# Side-chain changes in a minibinder against an FHA domain-containing protein

Target, an FHA domain-containing protein from the Terrabacteria group: MDEKVTDEEPRLCGLEGEFAGSSFRLNEQGLSIGRDPLQCSLVFPLNVEEVSRKHCTLWFDESRRVFVLEDHDSSNGTFLQSGERLVPKKAYELQSGERFVLSGSRHWFEVRDARHI

Starting binder: SQEEVFEEVVRIAEKYASGKGHLVDISLEPAPSSPRAYLLVLRSESGEELFAMVLASYTDDELELVVREMLQRMARLVGGPVAINSFRLIR

Computed backbone of the complex, before any changes:
């Protein structure tokens, strides 16, 4: 039995900013990200004002094995690593290893699915 | 201090958690962004449901609100009352 299977699950990894060095399992329930603890699962400090109260949501589509990212009309935007600003409330698909950033700077994340080929 | 925040988290969680139900684990660790910030994590027994938040400059009243809400939302996600399996202080 392999006790190290946790790295095989789809996950969200913080690369830079408040969640740097942390990783979180993702599933179809997803995670909301923002400053509001009543709306979000990943909660930034209240004084990080560039991040909106409910900034974006991210979940894993099990059947298609892709990550889905949606901006929730954030004030400063959500950006793909290409620099593209997400259109609010539109679903964007990410593959393992792809990155996005909140508010155009500093709050970088990467999605990972070890079983994706 | 981290120990003082941890003691308050334990007090609040024990106040609002059920004595029986789905098991959850609570941990508090230093946040990488600041020496005065802490990462509070609540995980379900399966590990599939989680909340993680950076605690920086929260008042006792704000901390009570946040911890209570984490527990209530966890109960909704797991489909029933939650009970604390463990409290873990990570240095």
């Amino acid at each position: 039995m392999d006790e190290k299977v946790t790295d095989e699950e789809p996950r969200l990894c913080g690369l830079e900013g408040e969640f740097a060095g942390s990783s979180f399992r993702l599933n179809e329930q997803g995670l909301s990200i923002g400053r509001d603890p009543l709306q979000c699962s990943l909660v930034f400090p209240l004084n990080v004002e560039e991040v909106s109260r409910k900034h974006c949501t991210l979940w894993f589509d099990e059947s298609r094995r892709v990550f889905v990212l949606e901006d929730h009309d954030s004030s400063n935007g959500t950006f793909l690593q290409s620099g593209e600003r997400l259109v609010p409330k539109k679903a964007y698909e990410l593959q393992s290893g792809e990155r996005f950033v909140l508010s155009g700077s500093r709050h970088w994340f990467e999605v990972r699915d070890a079983r994706h080929i | 201090s981290q120990e003082e925040v941890f003691e308050e988290v334990v007090r609040i969680a024990e106040k609002y958690a059920s004595g029986k139900g789905h098991l959850v684990d609570i941990s508090l660790e230093p946040a990488p962004s600041s020496p005065r910030a802490y990462l509070l994590v609540l995980r379900s027994e399966s590990g599939e449901e989680l909340f993680a938040m950076v605690l920086a400059s929260y008042t006792d009243d704000e901390l009570e609100l946040v911890v209570r809400e984490m527990l209530q939302r966890m109960a909704r996600l797991v489909g029933g009352p939650v009970a604390i399996n463990s409290f873990r202080l990570i240095r």

All structures and outcomes described here are computed predictions, and none has been tested by experiment.

1. The first variant makes E4R and L65F in the starting binder, where neither Glu4 nor Leu65 holds a steady contact with the target. The pair is predicted to stabilize the complex. The new side chains make no steady contact either, but binder Glu62 and Val66 now rest on target Leu46, and binder Arg73 gains a hydrogen bond to target Ser32. The benefit may be indirect, through better seating of the second helix. Both changes are carried into the running best.

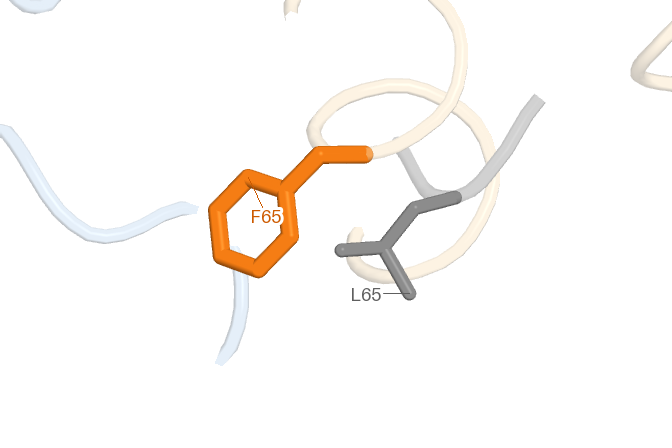
L65F, with the old side chain in gray and the new in orange; target residues, blue in the close-ups, are too distant to be drawn here. In every panel, a dashed line is a polar contact in that particular model; the text follows the consensus of the predictions, so the two can differ.

2. A52T and R73K alter two binder contacts. Ala52, on the third strand, touches target Phe24 and pairs its backbone with Ser41 and Val43. Arg73 hydrogen-bonds to target Ser32, Ser41 and the Cys40 backbone while lying against residues 38 to 40. The variant is predicted to underperform the running best by far, and it cannot be placed reliably on the target. Lysine keeps the charge but may fail to reproduce arginine's spread of hydrogen bonds, and branched threonine may crowd the strand pairing.

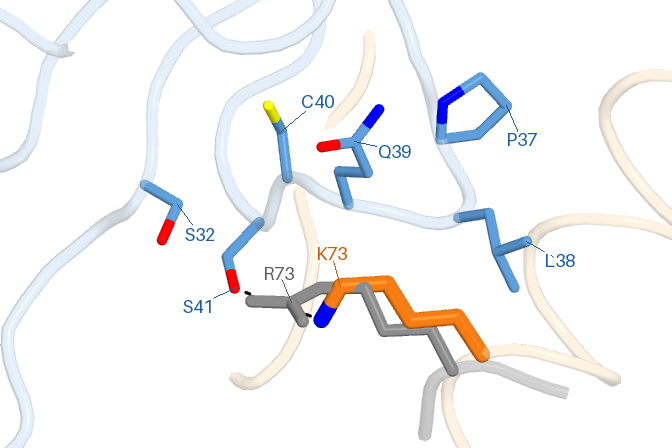
R73K beside target Ser32 and Pro37 through Ser41.

3. S33Y replaces a binder loop serine that hydrogen-bonds to the backbones of target Glu18 and Ala20, and A52L enlarges the alanine facing target Phe24. The predicted interface is much better than that of the running best, and both changes are kept. The binder shifts, with Tyr33 lying on target Ala20 and Gly21 and Leu52 on Val43. Binder Phe51 takes over the backbone pairing with Ser41 and Val43 and packs against target Phe24, Leu31 and Leu42. The strand appears to have slid by one residue, giving a hydrophobic patch an aromatic ring in place of a methyl group.

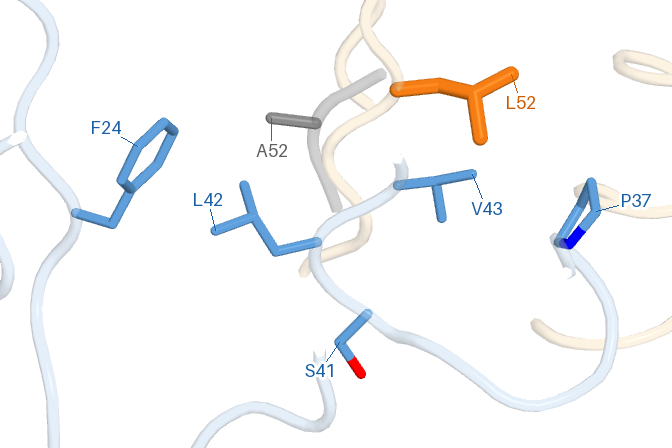
A52L with target Phe24, Pro37, Ser41, Leu42 and Val43.

4. R43E and E69I each remove a pairing of like charges: binder Arg43 is near target Arg25, and binder Glu69, which rests on Pro37, is near Asp36. The model expects diminished binding, so the running best stands. Glu43 only grazes Arg25, while Ile69 meets Pro37 and Leu38. The binder's helix loses contacts from Val66 to Pro37, Gln72 to Leu38 and Arg73 to Ser32, which may outweigh any relief of repulsion.

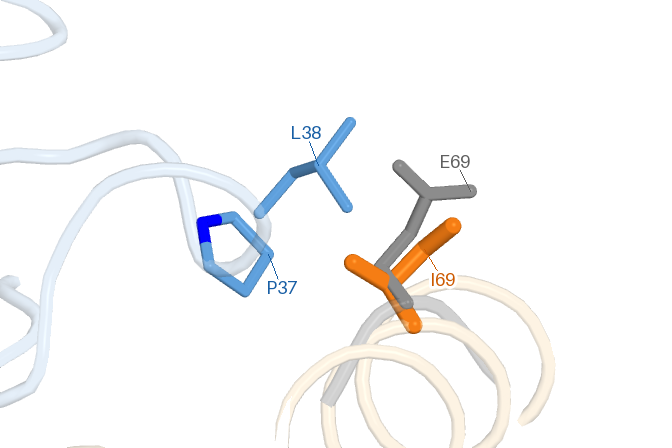
E69I next to target Pro37 and Leu38.

5. P32M replaces the binder proline that touches target Gly21, and F51A removes the ring set against target Phe24, Leu31 and Leu42. With these changes, predicted binding goes down sharply, and no dependable pose emerges. Leaving the hydrophobic patch uncovered is the likeliest cause, although losing proline may also loosen the loop.

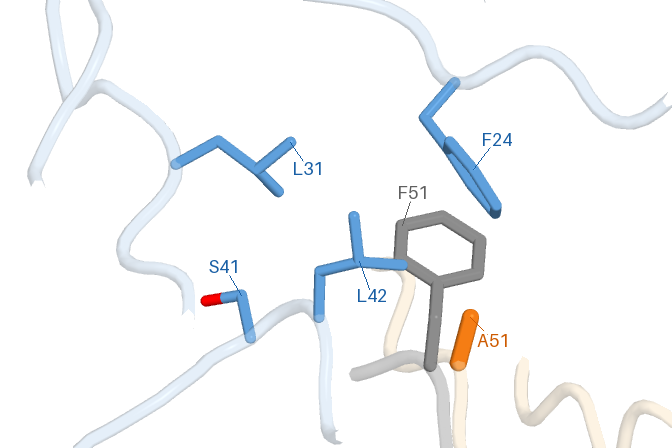
F51A among target Phe24, Leu31, Ser41 and Leu42.

6. S34D puts a charge on a binder loop position that just brushes target Glu18, and L52A shortens the leucine on target Val43. The binder shows a large loss in predicted affinity, and its placement becomes uncertain. Aspartate may be repelled by Glu18, while alanine gives up the leucine that could be holding the strand in its new alignment.

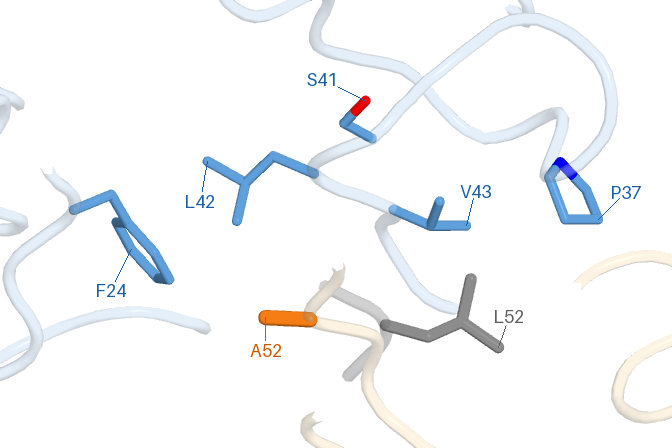
L52A with target Phe24, Pro37, Ser41, Leu42 and Val43.

7. L52A again trims the binder's contact with target Val43, now alongside E69R, which reverses the charge near target Asp36 and Pro37. The pair is predicted to destabilize the complex greatly. The binder moves, and neither new residue keeps a steady contact, so no salt bridge to Asp36 results. Binder Leu39, Phe51 and Met53 lose target Phe24, Leu31 and Glu18, respectively. Two poor results sharing L52A suggest that the leucine matters, though neither isolates it.

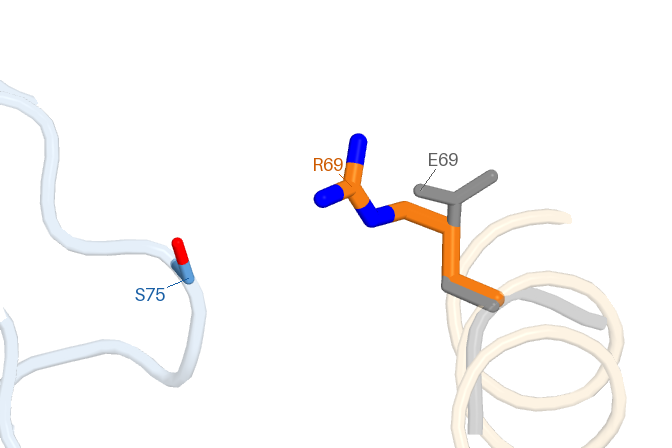
E69R near target Ser75, with the two binders superimposed.

8. M53T changes a binder methionine that spans target Glu18, Phe19 and Pro45 and pairs its backbone with Val43. E69A shortens the glutamate on target Pro37. This binder is predicted to fall far below the running best. Ala69 touches Pro37 and Leu38, but the pose shifts: Thr53 now sits on target Phe24 and Leu42 and pairs with Ser41, and binder Pro32 and Tyr33 leave Gly21. The strand seems to have slipped, putting a small polar residue where the phenylalanine ring was.

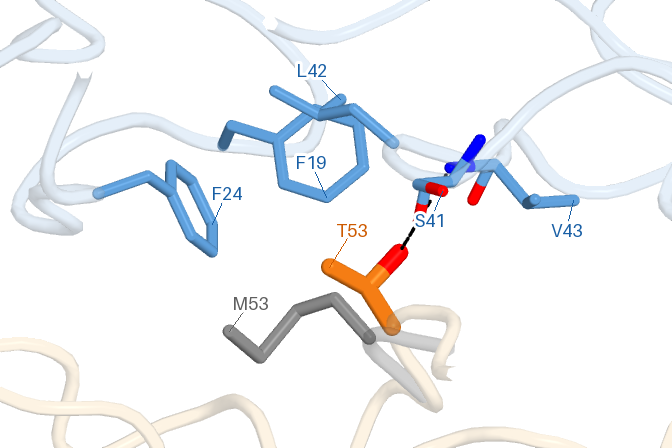
M53T with target Phe19, Phe24 and Ser41 through Val43, the two binders overlaid.

9. Y33F removes the hydroxyl from the binder ring on target Ala20 and Gly21, and V66W enlarges a helix residue that touches target Pro37 and Leu46. The predicted interface is much worse than that of the running best, with no trustworthy pose. Tryptophan is the more drastic change and may be too bulky for the space between helix and target loop.

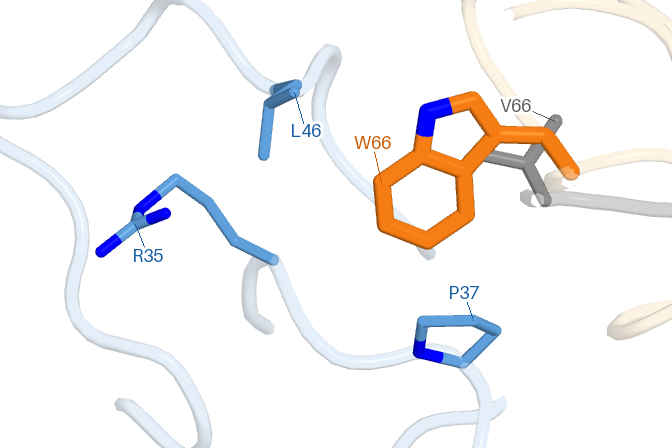
V66W beside target Arg35, Pro37 and Leu46.

10. P30V alters a binder position with no steady target contact, and M53D puts an acid in place of the methionine on target Glu18, Phe19 and Pro45. The model expects greatly diminished binding and finds no convincing arrangement. A carboxylate would be costly to bury against phenylalanine and proline, especially beside the like charge of Glu18.

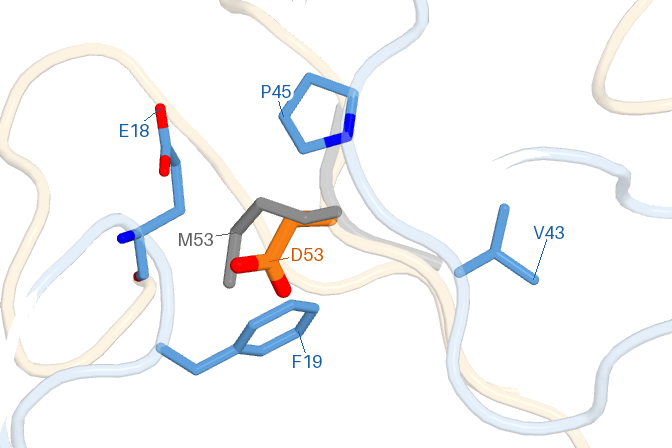
M53D overlaid on the earlier pose, with target Glu18, Phe19, Val43 and Pro45.

11. L52M and M53F exchange neighboring hydrophobic residues of the binder, the first on target Val43 and the second on Glu18, Phe19 and Pro45. Predicted binding drops steeply, and the pose is left unresolved. Hydrophobic character alone seems insufficient: a rigid ring may not fit where methionine bends, and an unbranched chain may not stand in for leucine.

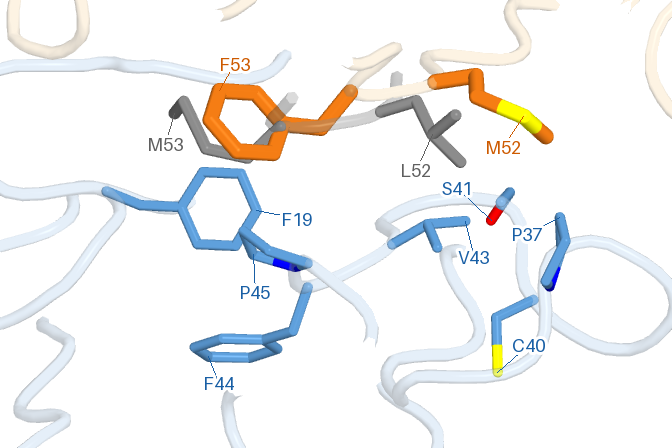
L52M and M53F with target Phe19, Pro37, Cys40, Ser41 and Val43 through Pro45.

12. L55F enlarges the binder leucine on target Pro45. R73M replaces the arginine that hydrogen-bonds to target Ser32, Ser41 and the backbone of Leu38, Gln39 and Cys40. The variant loses a great deal of predicted affinity. Phe55 reaches Glu18 and Asn47 as well as Pro45, but Met73 retains only a contact with Leu38, and binder Val66 leaves Pro37. Methionine cannot donate side-chain hydrogen bonds to the loop, and the extra packing at position 55 apparently does not compensate.

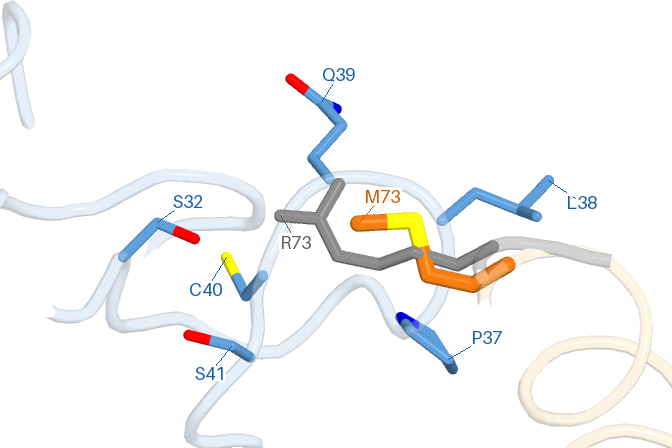
R73M beside target Ser32 and Pro37 through Ser41.

13. F65D replaces a binder ring that, in the running best, touches target Leu46, and I90R alters a position with no steady contact. The complex is predicted to be about as stable as before, and neither change is adopted. Neither new residue engages the target, and binder Arg73 loses its bonds to Ser32 and the Gln39 backbone. Those two bonds and the Phe65 contact therefore appear dispensable here.

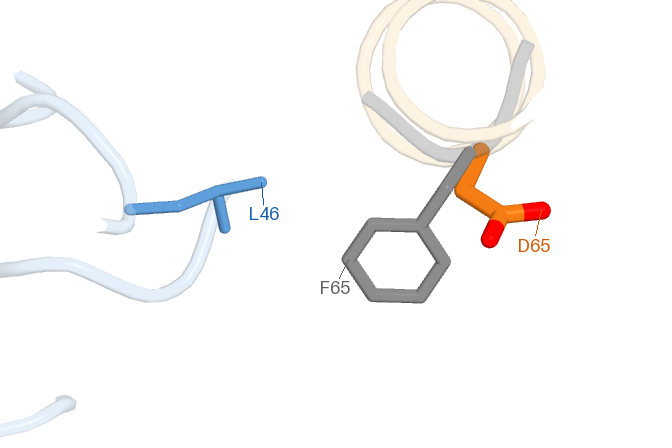
F65D near target Leu46.

14. L39M changes the binder leucine on target Phe24, and L50Q the one on target Ser41. This binder is predicted to perform much like the running best, which is retained. Met39 covers both Phe19 and Phe24, and Gln50 adds a hydrogen bond to the Pro37 backbone while staying on Ser41. Binder Phe51 loses Leu31 and Met53 loses Glu18, so gains and losses may cancel.

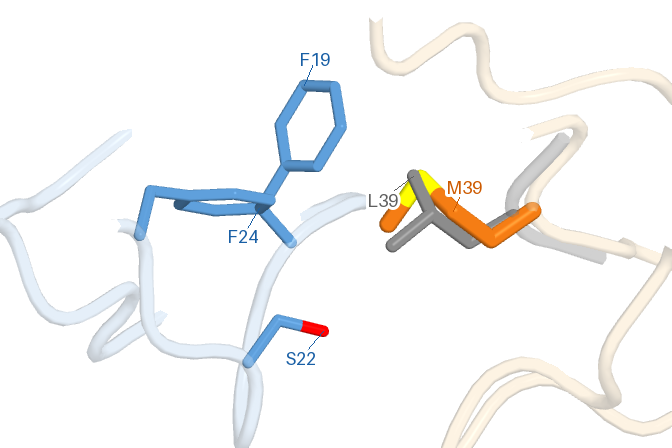
L39M with target Phe19, Ser22 and Phe24.

15. F51Q makes the binder residue on target Phe24, Leu31 and Leu42 polar, while M53L shortens and branches the one on Glu18, Phe19 and Pro45. The predicted interface falls far short of the running best, and no reliable pose is found. An amide is probably a poor partner for the hydrophobic patch, so the result says little about leucine at 53 alone.

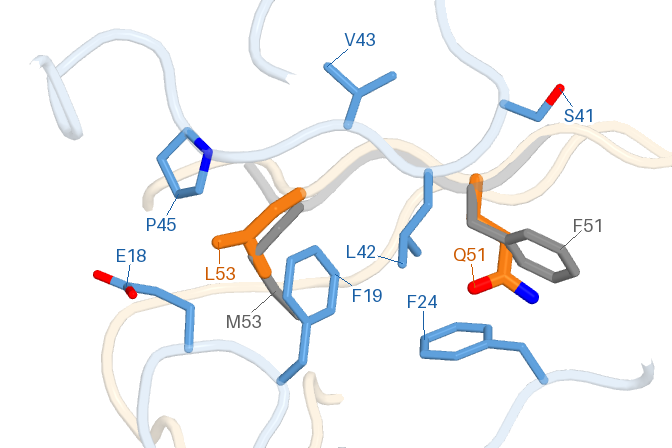
F51Q and M53L overlaid on the earlier pose, with target Glu18, Phe19, Phe24, Ser41 through Val43 and Pro45.

16. M53S cuts back the binder methionine on target Glu18, Phe19 and Pro45, and E69R reverses the charge near target Asp36 and Pro37. The model expects much weaker binding and cannot settle on a placement. Serine is probably too small and polar to cover Phe19 and Pro45, and any attraction between arginine and Asp36 fails to make up for it.

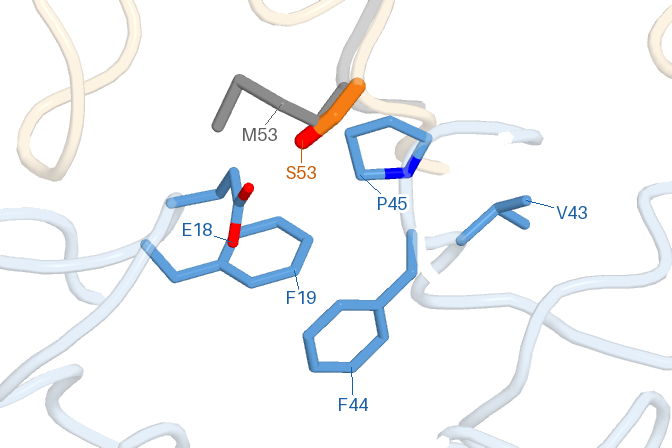
M53S overlaid on the earlier pose, with target Glu18, Phe19 and Val43 through Pro45.

17. S34I enlarges the binder serine at the fringe of target Glu18, and L52R puts a charge in place of the leucine on target Val43. Predicted binding falls a long way, leaving the pose in doubt. Arginine is a poor match for valine's nonpolar surface, though isoleucine could also disturb the binder's loop.

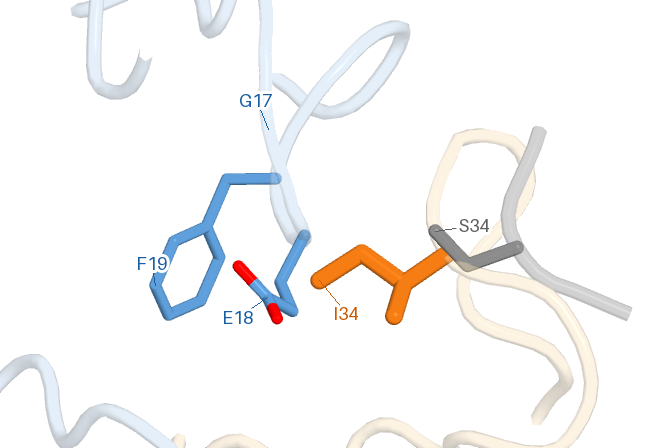
S34I overlaid on the earlier pose, with target Gly17, Glu18 and Phe19.

18. Y33S restores serine in place of the binder tyrosine on target Ala20 and Gly21, and F51Y adds a hydroxyl to the ring on Phe24, Leu31 and Leu42. Predicted affinity is on a par with the running best, which stays in place. Ser33 hydrogen-bonds to the Glu18 backbone, and Tyr51 preserves the packing and backbone pairing of phenylalanine. Either ring seems to serve at 51, and the tolerance of serine points to A52L as the likelier source of the gain in variant 3.

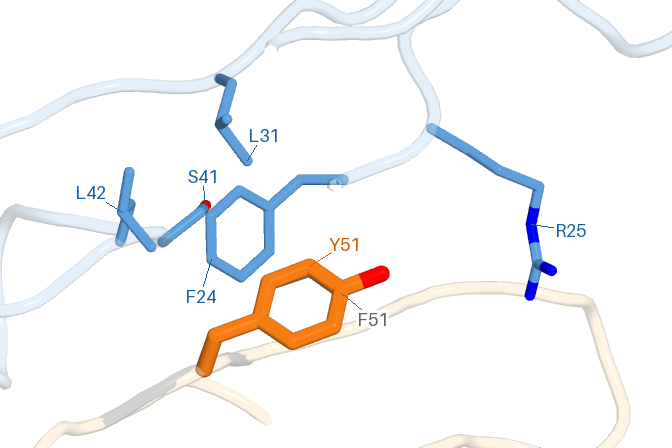
F51Y among target Phe24, Arg25, Leu31, Ser41 and Leu42.

19. P30I changes a binder position without steady target contact, and L52M replaces the leucine on target Val43. The pair is predicted to destabilize the complex severely. Ile30 stays clear of the target, but the binder shifts so that Met52 packs against target Phe19, Ser22, Phe24 and Leu42 and pairs with Ser41 and Val43. This resembles the starting alignment. Methionine may fit that patch well enough to displace Phe51, gaining contacts for one residue at the expense of the whole interface.

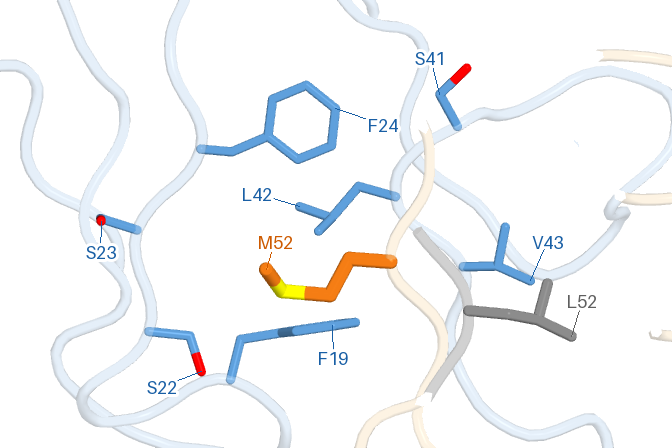
L52M with target Phe19, Ser22 through Phe24 and Ser41 through Val43.

The best design overall is variant 3, which carries E4R, S33Y, A52L and L65F. It has a confidently modelled interface and is predicted to bind far better than the starting binder.

Final binder: SQERVFEEVVRIAEKYASGKGHLVDISLEPAPYSPRAYLLVLRSESGEELFLMVLASYTDDELEFVVREMLQRMARLVGGPVAINSFRLIR

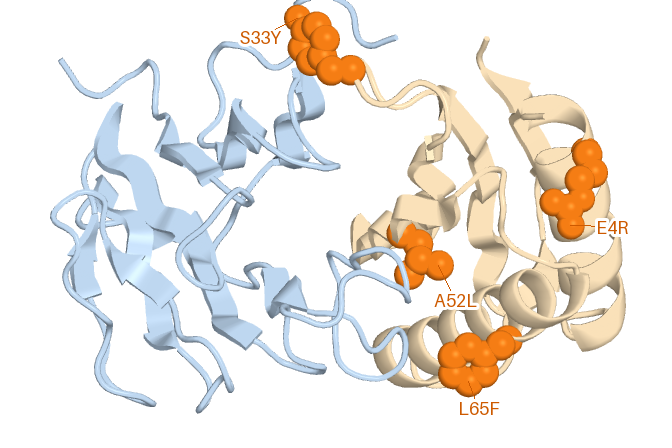
The final complex, with the target in pale blue, the binder in pale orange and the side chains that differ from the start as orange spheres.

Because changes always came in pairs, the role of each position is an inference. The predictions favor a binder strand that pairs with the backbone of target Ser41 and Val43 in one particular alignment. That alignment has an aromatic ring, phenylalanine or tyrosine, at binder position 51 against target Phe24, Leu31 and Leu42. It has leucine at 52 on Val43, and a long, flexible methionine at 53 across Glu18, Phe19 and Pro45.

On the binder's second helix, the predictions favor arginine at 73, hydrogen-bonding to target Ser41 and the backbone of the adjoining loop, and a compact valine at 66 against Pro37 and Leu46. Binder positions 33, 39, 50, 65 and 90 allow some latitude.

The changes to avoid are small or polar residues at 51 and 53, great bulk at 66, loss of Arg73, and replacements at 52, even hydrophobic ones, that may let the strand slip. Removing like-charge pairings brought no predicted benefit in the combinations tried, and added contacts count for little when the strand loses its alignment.